The target is the SUKH-3 immunity protein from Thermomonospora echinospora: MCSTRPKAVPLMPGRSPQDRERRVSLHGVDPCEEYLCELRSPLRTLGCPAELVRPEPGALVLRVSYPDRPLDSEDVVCAWTEGEWWFTWIGGHIIGPAEDLGGVAIAIYRTLRDGQVPS

The starting design was a 71-residue minibinder: NPSPSEEEEFIDAILREIRKYRRRGDEKGLEEALRELERFVEENPDVENDPLIQAILSWIRSLIREARARQ

In silico complex, binder last:
């Protein structure tokens, strides 16, 4: 399909096998946004309120407050790797698979509580 | 809270079991993990109001409901 397009000449935007897998495997236009949005509820229950933020420059993040320090926060991202969506800290340190919202929220809470977010 | 290392070791173990049984779709394993966690709370009543324990209970109960719905 647009294999003659000059920019990434061989493929049209959104037509790569990796892009097709992301769209087929998940809802909507931006699965990262949906996964990050869904993570807010279990985090709030654990005392870690969170908000979606799109910093400039940068990818969409979930900014998660520390449970005892509401003015301090850490950013969580959602990334596609090896055929699966994952939550990670900034810098790429893995938290857990995106479909495992409860387990991921628990891991985030424990890491924040213990001051163990990787740099 | 007394014995935080014993609680954390138990939590680490139970979370590992839940992830394993979730991955396998093993409803009976999830039910056993739930009973194990419920026993831990019964033996240690001070943890009943711990938000972490309540989050684990809620999570495993939802996983069991999902596994039952698949049958």
């Amino acid at each position: 399909m647009c294999s003659t397009r000059p920019k990434a000449v061989p493929l049209m935007p959104g037509r790569s096998p990796q892009d097709r897998e992301r769209r087929v495997s998940l809802h909507g236009v931006d699965p990262c946004e949906e996964y990050l949005c869904e993570l807010r509820s279990p985090l709030r229950t654990l005392g870690c309120p969170a908000e979606l933020v799109r910093p400039e420059p940068g990818a969409l993040v979930l900014r998660v407050s520390y449970p005892d320090r509401p003015l301090d926060s850490e950013d969580v991202v959602c990334a596609w790797t090896e055929g699966e969506w994952w939550f990670t800290w900034i810098g790429g340190h893995i938290i857990g698979p995106a479909e495992d919202l409860g387990g991921v929220a628990i891991a985030i809470y424990r890491t924040l509580r213990d001051g163990q977010v990787p740099s | 809270n007394p014995s935080p290392s014993e609680e954390e070791e138990f939590i680490d173990a139970i979370l590992r079991e839940i992830r394993k049984y979730r991955r396998r779709g093993d409803e009976k394993g999830l039910e056993e993990a739930l009973r194990e966690l419920e026993r831990f709370v019964e033996e240690n009543p001070d943890v009943e109001n711990d938000p972490l324990i309540q989050a684990i209970l809620s999570w495993i109960r939802s996983l069991i409901r999902e596994a039952r719905a698949r049958q």

The site combined a hydrophobic patch (target L46, I106 and Y109, beside the small G102 and G103) with charged edges: R110 and R113 on one side, and a loop carrying E99 and D100 on the other. From the binder's first helix, E8 and D12 paired with the arginines, L15 rested against I106, and R19 and R22 reached the acidic loop. Its third helix laid L52, A55, I56 and W59 across the patch. Nothing was tested at the bench: all structures and outcomes here were computed.

## Trial 1: positions 15 and 19

Changing L to H at position 15 and R to K at position 19 ranked far lower than the start. The variant could not be placed reliably on the target. Histidine may suit the hydrophobic I106 poorly, and lysine may not reproduce arginine's salt bridge to target D100, but the two effects could not be separated.

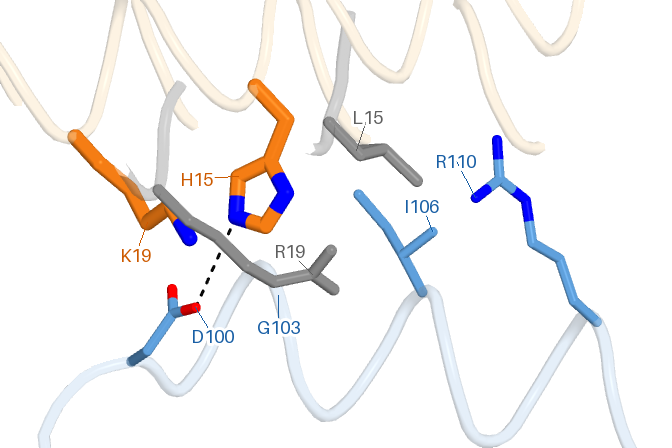
L to H at 15 and R to K at 19 near target D100, G103, I106 and R110, with old side chains gray, new ones orange and target residues blue. In every panel, a dashed line is a polar contact in that particular model; a bond that most other predictions lack is treated as absent in the text.

## Trial 2: positions 16 and 22

R to A at position 16 with R to K at position 22 ranked higher, and became the running best. Position 16 made no lasting target contact either way. K22 still lay against target D100, but without arginine's salt bridge or its hydrogen bond to the E99 backbone. These contacts do not explain the gain.

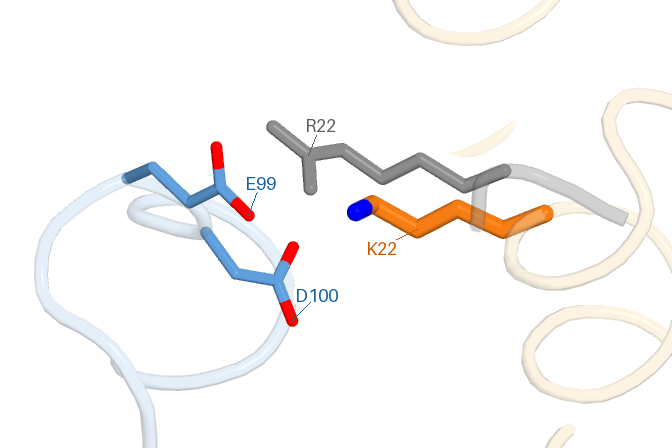
R to K at 22, with target E99 and D100.

## Trial 3: positions 8 and 11

With E to N at position 8 and I to L at position 11, predicted affinity was lower. Binder E8 had formed salt bridges with target R110 and R113, while the neutral N8 only hydrogen-bonded to R110. Position 11 grazed R110 before and after. Losing the charge may have contributed, though neither mutation was isolated.

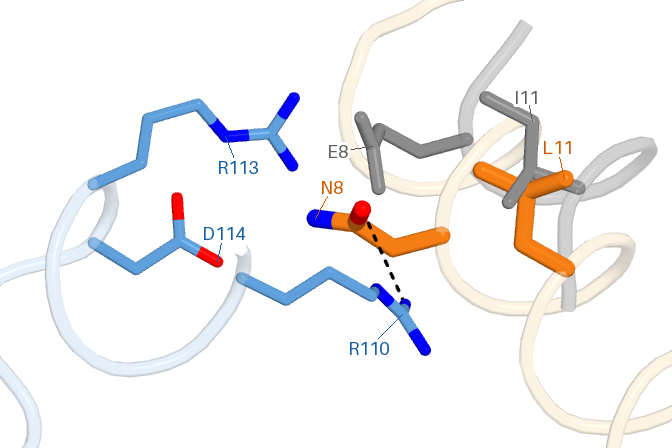
E to N at 8 and I to L at 11, with target R110, R113 and D114.

## Trial 4: positions 8 and 59

E to W at position 8 plus W to T at position 59 was expected to hurt badly. No convincing complex emerged. Binder W59 had covered target G102, G103 and I106 and hydrogen-bonded to D100, a span threonine is probably too small to match. Position 8 also gave up its acid.

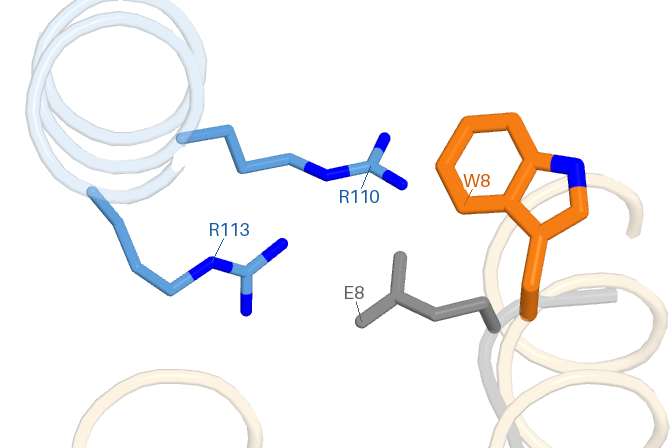
E to W at 8, laid onto the earlier pose, with target R110 and R113.

## Trial 5: positions 8 and 56

Pairing E to D at position 8 with I to F at position 56 ranked far lower. The binding position became uncertain. Aspartate keeps the charge but has less reach toward the target's arginines, and phenylalanine may have been too bulky where I56 had only brushed target I106.

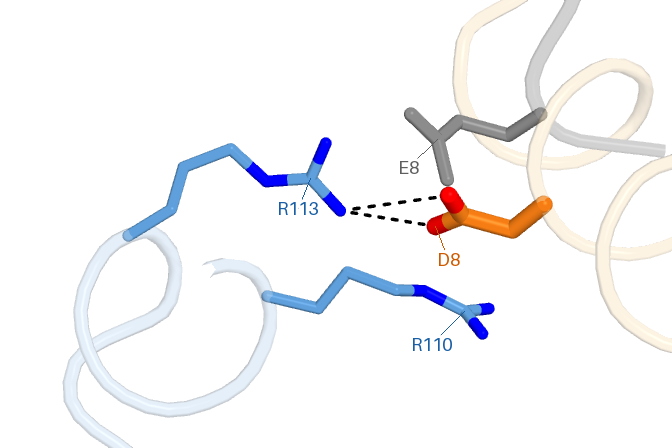
E to D at 8, with target R110 and R113.

## Trial 6: positions 51 and 56

After P to Y at position 51 and I to P at position 56, the design was predicted to bind much more weakly. Y51 extended proline's faint contact with target L46 into packing against L46, G47 and Y109, and P56 met I106. However, binder L15 and L52 lost R110, and A55 lost I106. A proline inside the third helix may have distorted it, outweighing the new contacts.

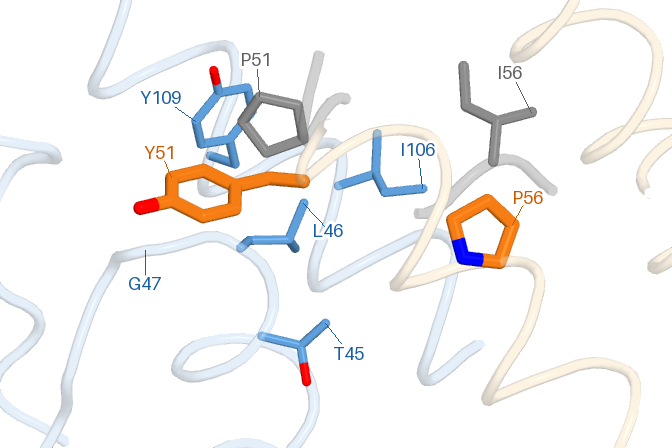
P to Y at 51 and I to P at 56, with target T45, L46, G47, I106 and Y109.

## Trial 7: positions 8 and 51

Predicted affinity fell sharply with E to Y at position 8 and P to T at position 51. The variant found no dependable placement. Tyrosine cannot form glutamate's salt bridges, and although P51 hardly met target L46, it may have helped shape the start of its helix.

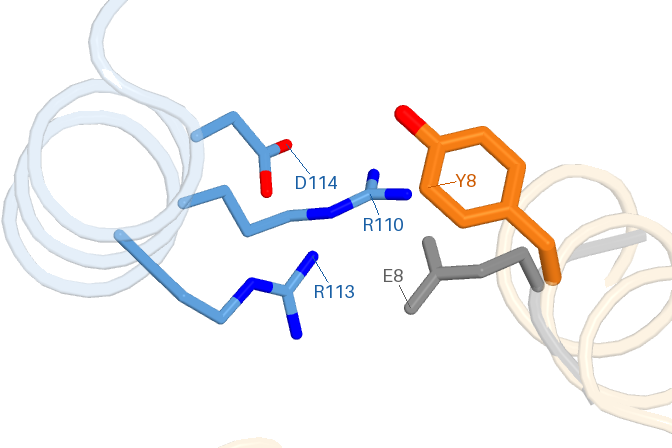
E to Y at 8, laid onto the earlier pose, with target R110, R113 and D114.

## Trial 8: positions 8 and 22

E to Q at position 8 and K to I at position 22 together ranked far lower. The binder docked differently, leaving Q8 faintly touching target R44 and T45 instead of R110 and R113, while I22 lost lysine's contact with D100. Removing charges at both edges may have loosened the binder's orientation.

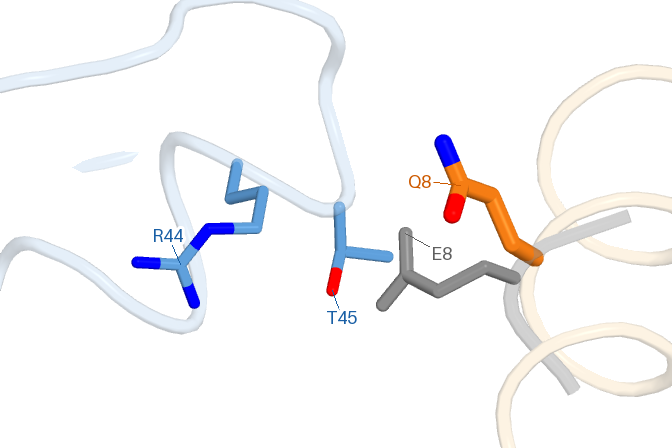
E to Q at 8, with the old binder laid onto the new pose beside target R44 and T45.

## Trial 9: positions 52 and 59

L to R at position 52 with W to F at position 59 was predicted to weaken binding greatly. The modelled complex was unreliable. Binder L52 had nestled against target Y109 and R110, where another positive charge could be repelled. Phenylalanine also lacks the ring NH that lets tryptophan hydrogen-bond to D100.

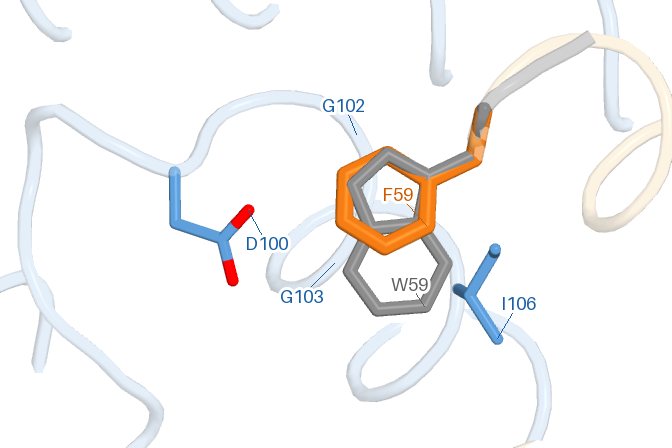
W to F at 59, laid onto the earlier pose, with target D100, G102, G103 and I106.

## Trial 10: positions 15 and 52

Swapping L to V at both positions 15 and 52 gave much lower predicted affinity. V15 lost leucine's contacts with target I106 and R110, and V52 kept only Y109. Binder W59 also lost I106 and its hydrogen bond to D100. Hydrophobicity alone seemed insufficient, since valine is shorter and less comfortable in a helix.

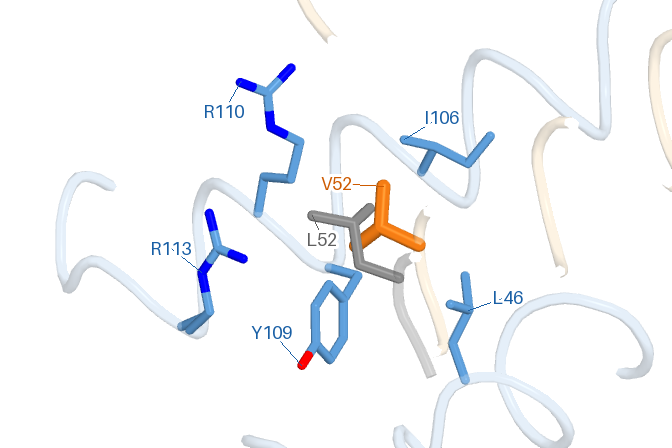
L to V at 52, with target L46, I106, Y109, R110 and R113.

## Trial 11: positions 12 and 15

The design with D to E at position 12 and L to K at position 15 ranked far lower. Its docking was unresolved. Glutamate preserved the charge that D12 had offered target R110, so suspicion falls more on lysine, which brought a positive charge to a spot facing I106 and R110.

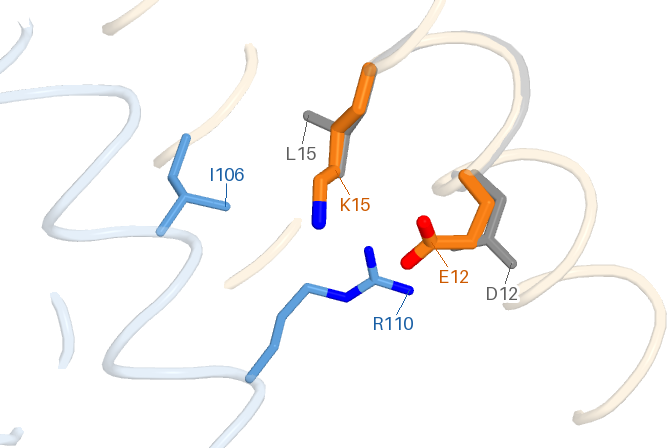
L to K at 15 and D to E at 12, laid onto the earlier pose, with target I106 and R110.

## Trial 12: positions 12 and 55

D to N at position 12 and A to E at position 55 were expected to hurt considerably. No trustworthy binding mode appeared. Asparagine removed the charge behind the salt bridge to target R110, while glutamate put an acid where alanine had met the hydrophobic L46 and I106. Either could have been costly.

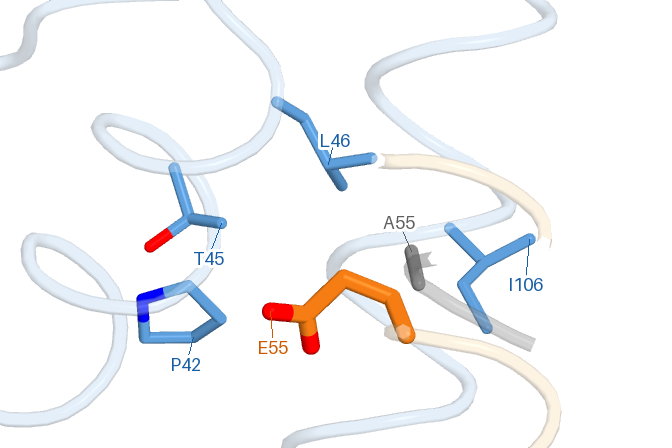
A to E at 55, with target P42, T45, L46 and I106.

## Trial 13: positions 38 and 55

With E to Q at position 38 and A to M at position 55, the design was predicted to bind more tightly and became the running best. Position 38, in the second helix, stayed off the interface. M55 kept target L46 and I106 and added P42, T45 and G102, suggesting that its flexible, nonpolar chain filled spare room, though it was not tried alone. Binder L15 gained G103 and R19 formed a salt bridge with D100, while L15 and L52 lost R110 and W59 lost its hydrogen bond.

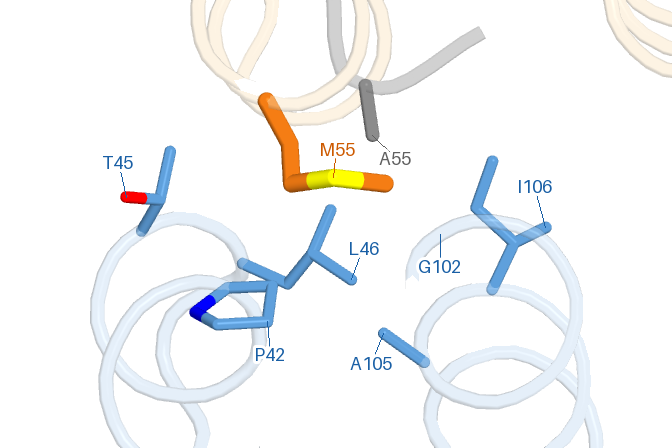
A to M at 55, with target P42, T45, L46, G102, A105 and I106.

## Trial 14: positions 8 and 11

On this new background, E to N at position 8 and I to L at position 11 ranked far lower. E8's salt bridge, now to target R113 alone, became a hydrogen bond, and L11 grazed R110 but no longer I106. Binder L15 and L52 regained R110, but contacts from L15 to G103, R19 to D100 and P51 to L46 disappeared.

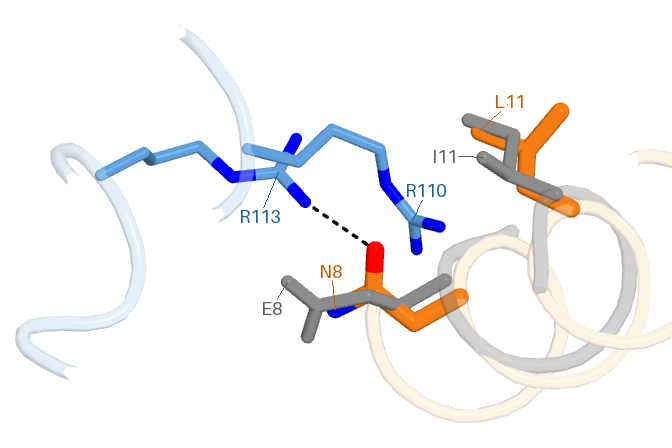
E to N at 8 and I to L at 11, with the old binder laid onto the new pose beside target R110 and R113.

## Trial 15: positions 8 and 24

Combining E to N at position 8 with R to Q at position 24 lowered predicted affinity steeply. N8 hydrogen-bonded to target R110 and R113 in place of the salt bridge, and the same contacts with G103, D100 and L46 were lost. Position 24 had no stable target contact, so any effect it had was probably indirect.

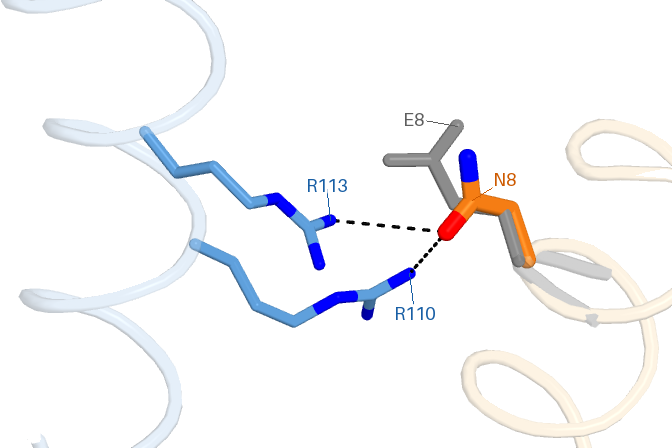
E to N at 8, with the old binder laid onto the new pose beside target R110 and R113.

## Trial 16: positions 11 and 24

I to L at position 11 with R to Q at position 24 also ranked far lower. L11 lost isoleucine's light contacts with target I106 and R110, binder L15 lost G103, and Q24 stayed clear of the target. Such small changes hardly account for so large a drop.

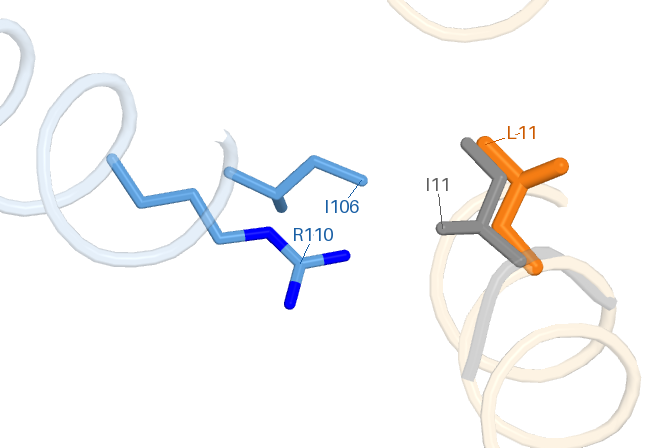
I to L at 11, with target I106 and R110.

## Trial 17: positions 8 and 63

E to N at position 8 alongside L to N at position 63 was predicted to bind far more weakly. The binder shifted, and N8 traded the salt bridge for hydrogen bonds to target R110 and R113. Position 63 did not engage the target, but replacing leucine with a polar residue may have unsettled the binder's own helices.

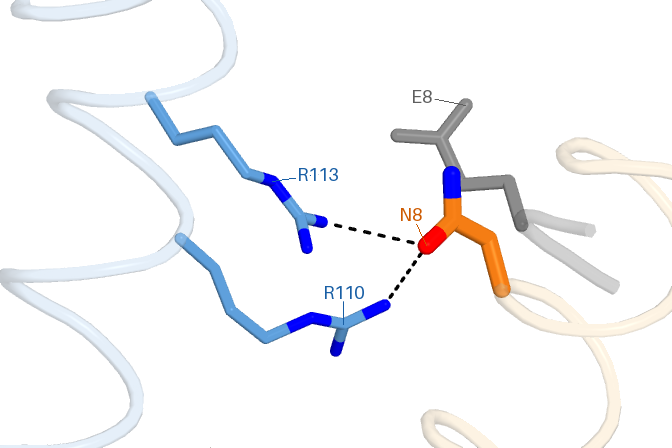
E to N at 8, with target R110 and R113.

## Trial 18: positions 8 and 18

E to N at position 8 with I to V at position 18 left predicted affinity about the same, and the running best stayed. N8 hydrogen-bonded to target R113, and position 18 remained off the interface. Binder R19 lost its salt bridge to D100, while K22 gained contact there. Asparagine at 8 could thus be tolerated, so its partner mutations may have mattered in the earlier drops.

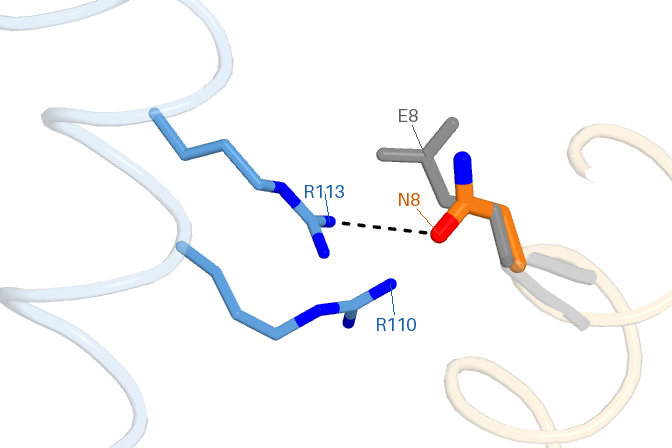
E to N at 8, with the old binder laid onto the new pose beside target R110 and R113.

## What this target wants

The best design came from trial 13: NPSPSEEEEFIDAILAEIRKYKRRGDEKGLEEALRELQRFVEENPDVENDPLIQMILSWIRSLIREARARQ

It carried R to A at 16, R to K at 22, E to Q at 38 and A to M at 55. It ranked far higher than the start, with a confidently modelled interface.

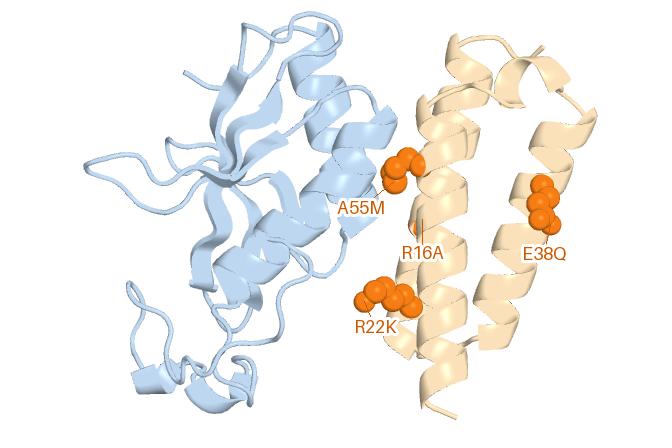
The whole final complex, with the target pale blue, the binder pale orange and side chains that differ from the start as orange spheres.

The predictions favor a hydrophobic center with well-fitted side chains. On the binder, that means leucine at 15 against target G103 and I106, leucine at 52 against L46, I106 and Y109, and methionine at 55 reaching toward P42 and T45. P51 and I56 line the patch, and tryptophan at 59 covers target D100, L101 and G102.

At the edges, they favor complementary charges: binder D12 for target R110, R19 for D100, and E8 for R113, although asparagine at 8 held level in one pairing.

They argue against charged residues at 15, 52 or 55, smaller ones at 15, 52 or 59, and proline or a bulky ring at 56. Even conservative or off-interface changes, as at 11 and 24, deserve caution. Because mutations always came in pairs, each single-position preference remains an inference.